How does a nanobody grip a patch of helices where greasy and charged groups sit side by side? It has to cover nonpolar side chains while finding partners for the polar groups it takes away from water. That is the problem posed by this site on NusB, a transcription antitermination protein from Laribacter. Every structure and outcome here is a computer prediction, with nothing measured at the bench.

Our target: MKTPRRRAREFAVQGIYQWQLNALTPATIEKNLRDNEQFAKADEALFRTLLYGVLNDPVRIESAIASHFERAPEDVSPVERAVLLMAAFELTQQAETPLAVIINEAIEIAKTFGGAEGHRFVNGVLDKYAAEVRPEEFEAVRSHRRNKRPAADKPVATDKPAAAE

Our starting nanobody: QVQLVETGGGLVQAGGSLRLSCAASGNISSFGAIGWYRQAPGKQRELVAAINGFGITNYADSVQGRFTISRDNAKNAVYLQMNSLTPEDTAVYFCNAKVPVSGSRGGSYDYWGQGTQVTVSS

Structure prediction before any mutation:
């Protein structure tokens, strides 16, 4: 069963997707999404924070992560882009949400809504961006994984992308 | 530039079925919504069915329950299965794709196919 915060993120992704296609205002997008019967189960405050936060300046957010797209821009689906914009916003503007939660939620939403391999692309971009914008927390997570894994199948080196999941 | 090519139109008796196909030159997984519009002589083009990137479908009231839109990313194609056809379904059917504008400015480009004729005789 999905949590209210997972639902909020899913609705925010859908809203950012609508904006990409139709350039609607955040208020119009929210009104459209409230027609879904499941919206009442979502964390409304988180939904509004994510939707309005991303759409306040989506060009700035995309510019900050675009160098990590190891794909041509035309090969990034609107669903993948929506997930990336939302997670990038959270990594910089939601300091109280742990890095691991933000990345895990983004990957799971990409699995739910994206193409067959979209979640690996999302993970790779966010892993690099998280190291850039939360270096201390990233190192703490990486150090914790190194201490738990005697095998070096996923060393916490800054130049290695996350393995495909 | 995205190119869209419709196939599968033709003449069919009322109550019959047709399956339209729309083949795209680009990667349809990177498109936004893809759908079908139709235009009868002397009428405005109207939405018939659309499917978005989440797999969510939207149908005109006049075709709900009779038509089914689907997409096949592996074949890079979108299909419209049309059942229980009536003469009122006679029109030119156009494939449409909405492709987001690069750079996160919002909005999309519309691309259209040339259309395929569907004629339903009584």
């Amino acid at each position: 069963m999905k949590t209210p915060r997972r639902r909020a993120r899913e609705f925010a992704v859908q809203g950012i997707y609508q904006w990409q296609l139709n350039a609607l205002t955040p208020a119009t997008i929210e009104k459209n999404l409230r027609d879904n019967e499941q919206f009442a189960k979502a964390d409304e405050a988180l939904f509004r924070t994510l939707l309005y936060g991303v759409l306040n300046d989506p060009v700035r957010i995309e510019s900050a992560i675009a160098s990590h797209f190891e794909r041509a821009p035309e090969d990034v689906s609107p669903v993948e882009r929506a997930v990336l914009l939302m997670a990038a916003f959270e990594l910089t503007q939601q300091a109280e949400t742990p890095l691991a939660v933000i990345i895990n939620e983004a990957i799971e939403i990409a699995k739910t809504f994206g193409g067959a391999e979209g979640h690996r692309f999302v993970n790779g971009v966010l892993d690099k961006y998280a190291a850039e914008v939360r270096p201390e927390e990233f190192e703490a997570v990486r150090s914790h994984r190194r201490n738990k894994r005697p095998a070096a199948d996923k060393p916490v080196a800054t130049d290695k992308p996350a393995a495909a999941e | 530039q995205v190119q869209l090519v419709e196939t599968g139109g033709g003449l069919v008796q009322a109550g019959g079925s047709l399956r339209l196909s729309c083949a795209a030159s680009g990667n349809i997984s990177s498109f936004g919504a893809i759908g079908w519009y139709r235009q009868a002589p002397g009428k405005q083009r109207e939405l018939v069915a659309a499917i978005n990137g989440f797999g969510i479908t939207n149908y005109a009231d006049s075709v709900q329950g009779r038509f089914t839109i689907s997409r096949d990313n592996a074949k890079n194609a979108v299909y419209l299965q049309m059942n229980s056809l009536t003469p009122e379904d006679t029109a030119v059917y156009f494939c449409n794709a909405k492709v987001p504008v690069s750079g996160s400015r919002g909005g999309s480009y519309d691309y259209w196919g040339q259309g395929t004729q569907v004629t339903v005789s009584s």

Numbering runs sequentially along each chain, without an antibody scheme. At the start, CDR1 meets target E74 and D75, CDR2 sits around target Y17, and CDR3 runs along target W19, Q20 and L21. Each mutant is made from the best design so far and compared with it.

## R105G and S108T

We begin in CDR3 with R105G and S108T, and predicted affinity is lower. R105 only grazes target W19, whereas S108 rests against target L21 and hydrogen-bonds to its backbone. The mutant cannot be placed reliably, so we cannot tell which mutation matters.

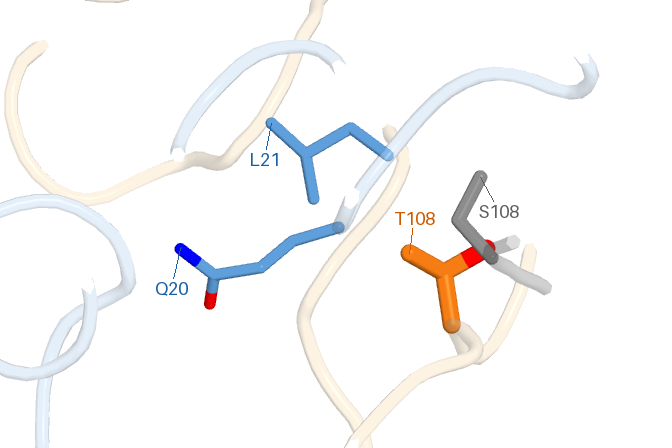
S108T beside target Q20 and L21, with the old side chain gray, the new one orange and the target blue. Throughout, dashed lines are the polar contacts of just the one model drawn; the description keeps to bonds found in a majority of the models.

## P100G

P100G, also in CDR3, comes out behind in the prediction. The proline lies against target L21 and P78, and with glycine the pose is uncertain. Losing the ring probably costs both nonpolar contact and loop stiffness.

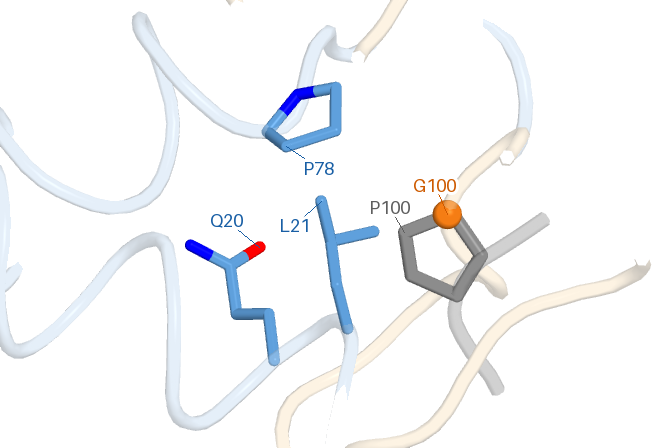
P100G with target Q20, L21 and P78.

## N27Q and R105F

Pairing N27Q in CDR1 with R105F is computed to be unfavorable. N27 just brushes target D75, as R105 does target W19. Such marginal contacts do not explain the loss, and the mutant offers no dependable structure.

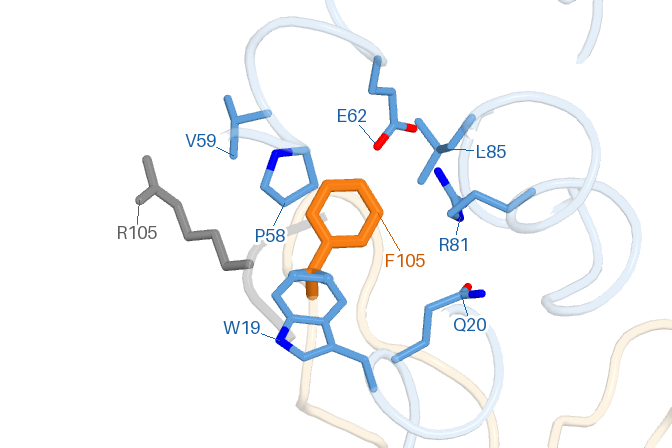
R105F with target residues including W19, V59 and E62.

## K98H and S108D

With K98H and S108D in CDR3, predicted affinity is much lower. Both original residues meet target L21, K98 only lightly, and the new contacts are unresolved. A carboxylate might sit poorly against the target backbone, but the histidine could also be responsible.

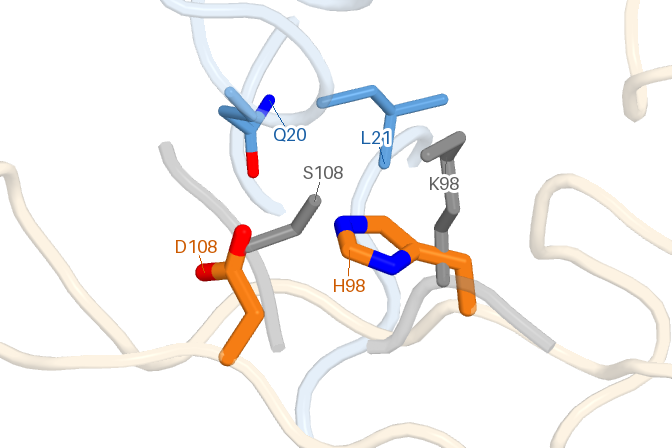
S108D and K98H with target Q20 and L21.

## S29Y and S108M

S29Y with S108M is predicted to destabilize the complex. S29, in CDR1, skims target S77 and P78, while S108 hydrogen-bonds to target L21. Both replacements add bulk, though without a trustworthy pose crowding is only a guess.

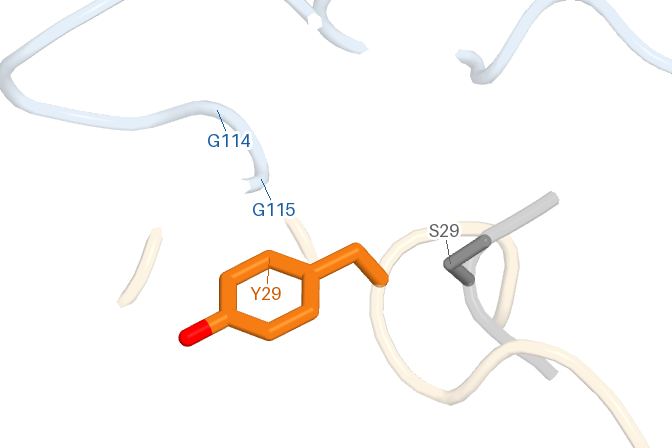
S29Y with target G114 and G115.

## S30W and N52W

The mutant carrying S30W in CDR1 and N52W in CDR2 falls behind in the prediction. S30 hydrogen-bonds to the backbone of target E74 and touches target D75, while N52 leans on target Y17. The tryptophans may be too large, but their placement is unclear.

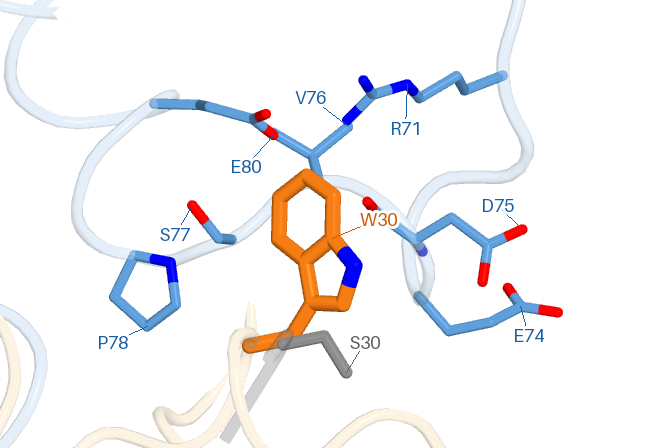
S30W, laid onto the earlier design's pose, near target E74 and D75.

## R105I

R105I alone lowers predicted affinity. The arginine's faint contact with target W19 does not account for this, and no clear binding geometry emerges with isoleucine. Notice that a residue can matter while hardly touching the target.

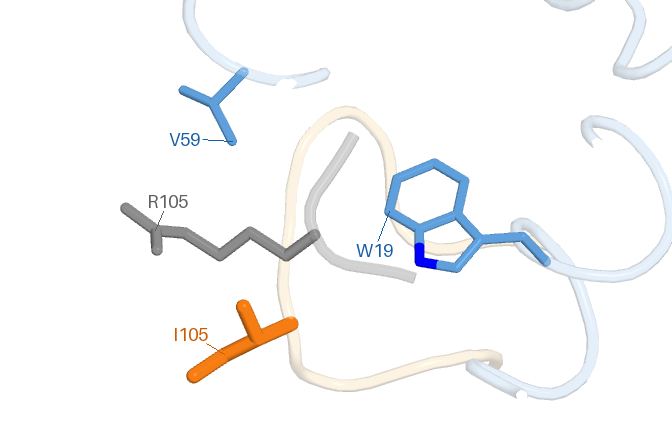
R105I, overlaid on the earlier pose, with target W19 and V59.

## N52E

N52E is computed to be favorable, and we carry it forward. Where the asparagine rests on target Y17, the glutamate only skirts target Y17 and L21. Meanwhile binder P100 trades target L21 for Q20, and binder S108 loses its backbone-to-backbone hydrogen bond with target L21. These shifts offer no obvious reason for the gain.

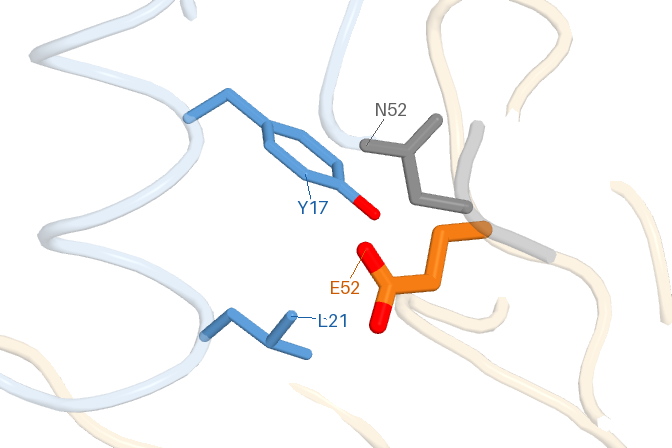
N52E with target Y17 and L21.

## S104G

Predicted affinity is higher with S104G in CDR3, so this becomes the best design so far. In the N52E design, S104 makes only glancing contact with target W19 and V59, whereas the glycine backbone hydrogen-bonds to target E62. Glycine's flexibility plausibly lets the loop turn an amide toward that carboxylate. Binder S108 also gains a hydrogen bond to the backbone of target Q20, while the backbone of binder R105 loses one to target W19.

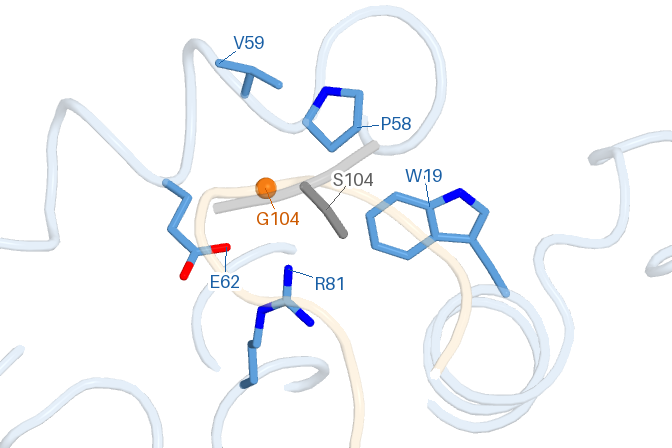
S104G, with the old binder laid onto the new pose, near target W19, V59 and E62.

## G32A and V101R

G32A in CDR1 and V101R in CDR3 are together predicted to stabilize the complex, and both stay. Their backbone hydrogen bonds, to target Y17 and R81 respectively, persist. What is new is the alanine methyl against target L21. That small hydrophobic contact could explain the gain, although we cannot separate it from the arginine's effect.

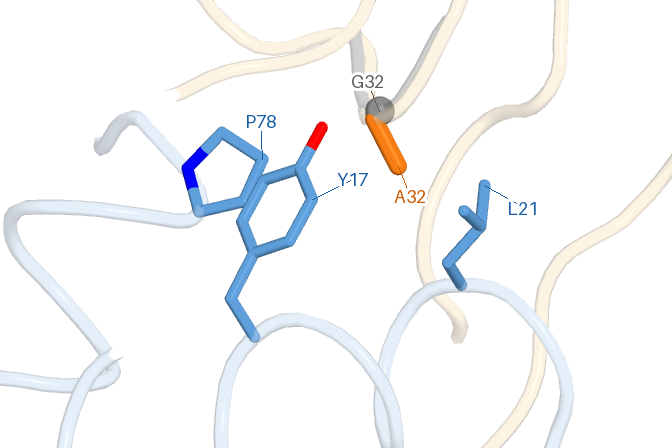
G32A with target Y17, L21 and P78.

## G53T

G53T in CDR2 comes out far behind in the prediction. Threonine keeps the backbone hydrogen bond to target Y17 and adds contacts with target Y17, P78 and V79. More contact need not help: a branched side chain may crowd this spot or strain a backbone shape that suits glycine.

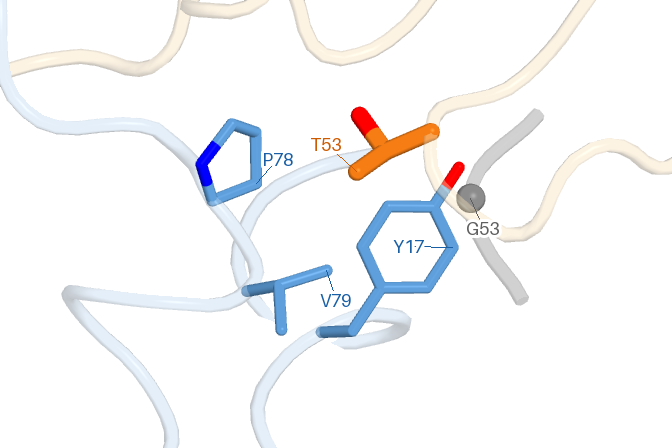
G53T with target Y17, P78 and V79.

## F54L and G107A

F54L with G107A is computed to be strongly unfavorable. In CDR2, F54 nestles among target V13, Q14, Y17, V79 and F113, while in CDR3, G107 hydrogen-bonds to the backbone of target W19 and Q20. The mutant's arrangement is uncertain. Leucine may underfill the ring's space, alanine may distort the loop, or both.

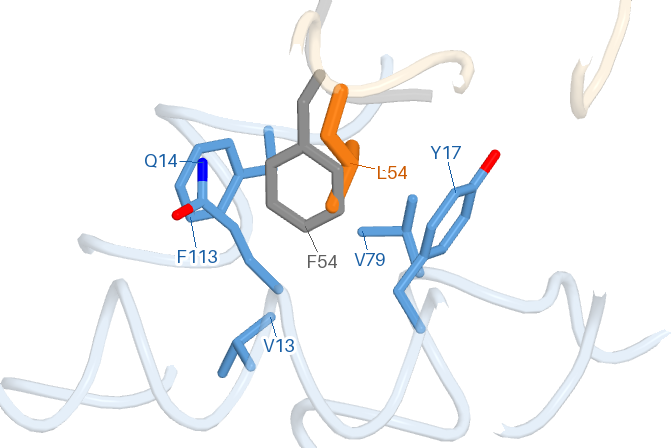
F54L with target V13, Q14, Y17, V79 and F113.

## A32I

Predicted affinity drops sharply with A32I. The alanine touches target L21 while its backbone bonds to target Y17, and the isoleucine mutant has no convincing fit. The likely reading is that there is room for a methyl and little more.

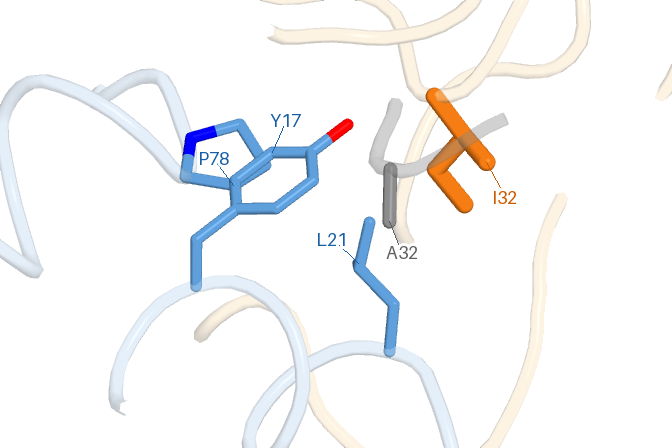
A32I with target Y17, L21 and P78.

## G104E and S108I

G104E and S108I are predicted to destabilize the complex greatly. G104 hydrogen-bonds to target E62, and S108 to the backbone of target Q20 and L21. We cannot trust the new geometry, but glutamate could repel target E62, and isoleucine lacks serine's hydroxyl.

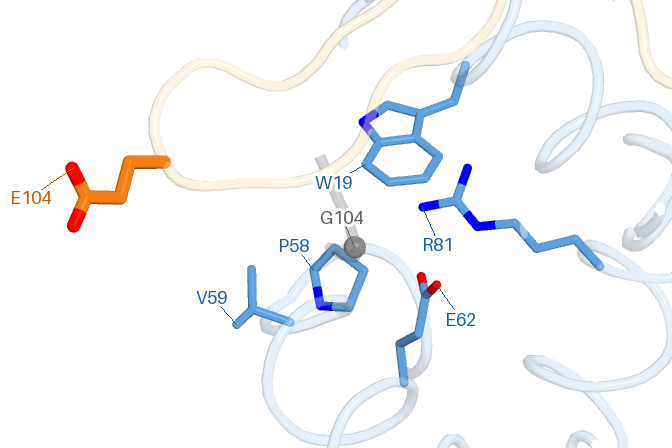
G104E, overlaid on the earlier pose, near target W19, E62 and R81.

## A33Q and G106P

A33Q in CDR1 with G106P in CDR3 comes out ahead in the prediction, and we keep both. Position 33 stays peripheral, grazing target Y17 and L21 before and only L21 after. G106 scarcely reaches the target, whereas proline settles against target W19 and A23. Binder P100 gains contact with target Q20, and binder S108 loses its hydrogen bond to target L21. Proline may add nonpolar contact while stiffening the loop, but neither mutation is tested alone.

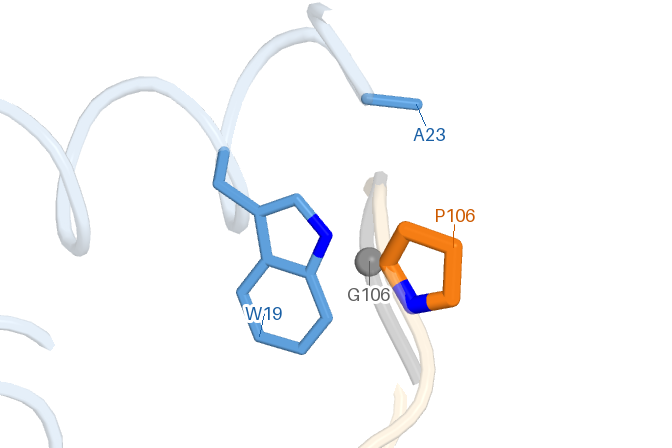
G106P with target W19 and A23.

## G107Y and S108I

Combining G107Y with S108I gives far lower predicted affinity. The original pair hydrogen-bonds along the backbone of target W19 and Q20. Bulky side chains probably obstruct so close an approach, though the mutant's contacts remain undetermined.

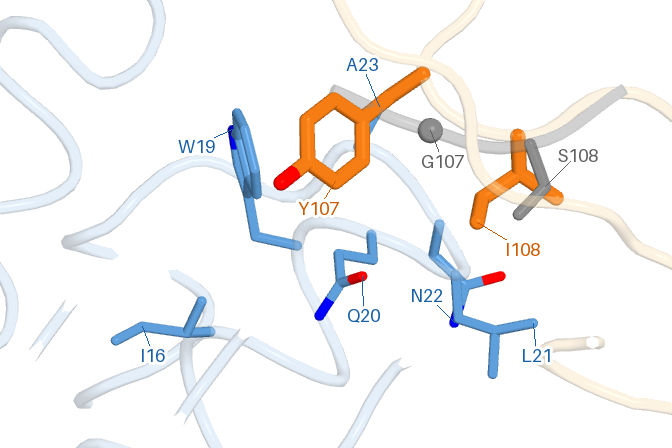
G107Y and S108I, overlaid on the earlier pose, near target W19, Q20 and L21.

## F31I

F31I in CDR1 leaves predicted affinity essentially unchanged, so F31 stays. Phenylalanine brushes target Y17 and P78, and isoleucine only P78. Binder A32 exchanges target L21 for Y17 and P78, and binder Q33 picks up target L21. Binder S30 loses contact with target D75, and binder S108 loses a backbone hydrogen bond with target Q20. The gains and losses seem to cancel.

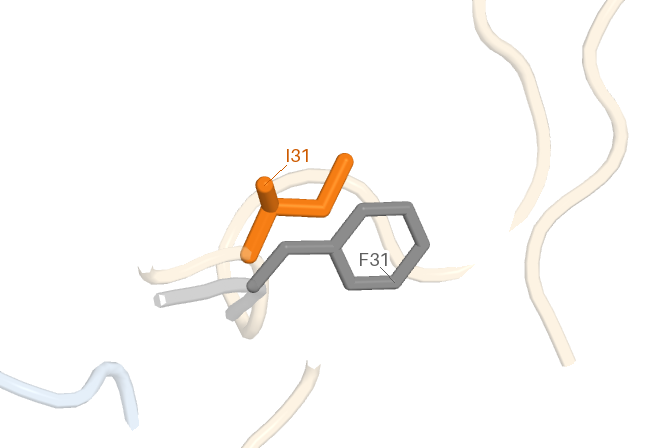
F31I, with no target residue near enough to be drawn.

## What the predictions favor

The overall best design carries G32A, A33Q, N52E, V101R, S104G and G106P. Its predicted affinity is far higher than that of the start, and its interface is modelled with confidence.

Its sequence: QVQLVETGGGLVQAGGSLRLSCAASGNISSFAQIGWYRQAPGKQRELVAAIEGFGITNYADSVQGRFTISRDNAKNAVYLQMNSLTPEDTAVYFCNAKVPRSGGRPGSYDYWGQGTQVTVSS

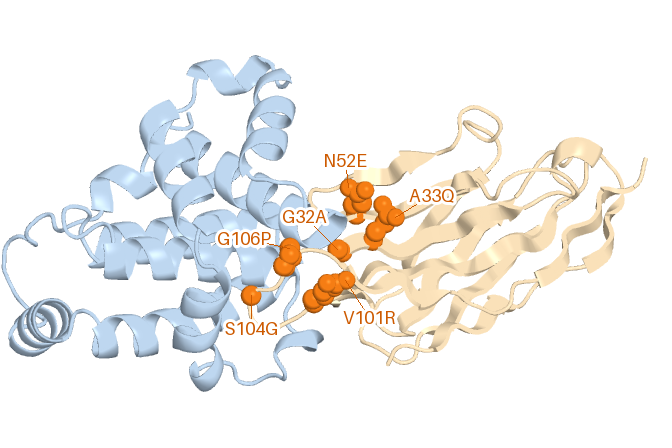
The whole final complex, with the target pale blue, the binder pale orange and side chains that differ from the start as orange spheres.

So what does this target want? The predictions favor a binder with nonpolar groups cut to size: the F54 ring in the patch around target Y17, V79 and F113, A32 and K98 against target L21, P100 against target Q20 and P78, and P106 against target W19 and A23.

They also favor small binder residues that hydrogen-bond at close range, mostly through the backbone. A32 and G53 bond to target Y17, G103 and G104 to target E62, G107 and S108 to the target backbone at W19 and Q20, and S30 to that at E74. Glutamate at binder position 52 and arginine at 105 are preferred too, for reasons the contacts leave open, while position 31 tolerates isoleucine.

The clearest things to avoid in the binder are branched side chains at 32 and 53, and glycine at 100. Replacing F54, G107 or S108, or putting an acid at 104, also looks unfavorable in the predictions, although that evidence comes only from paired mutations.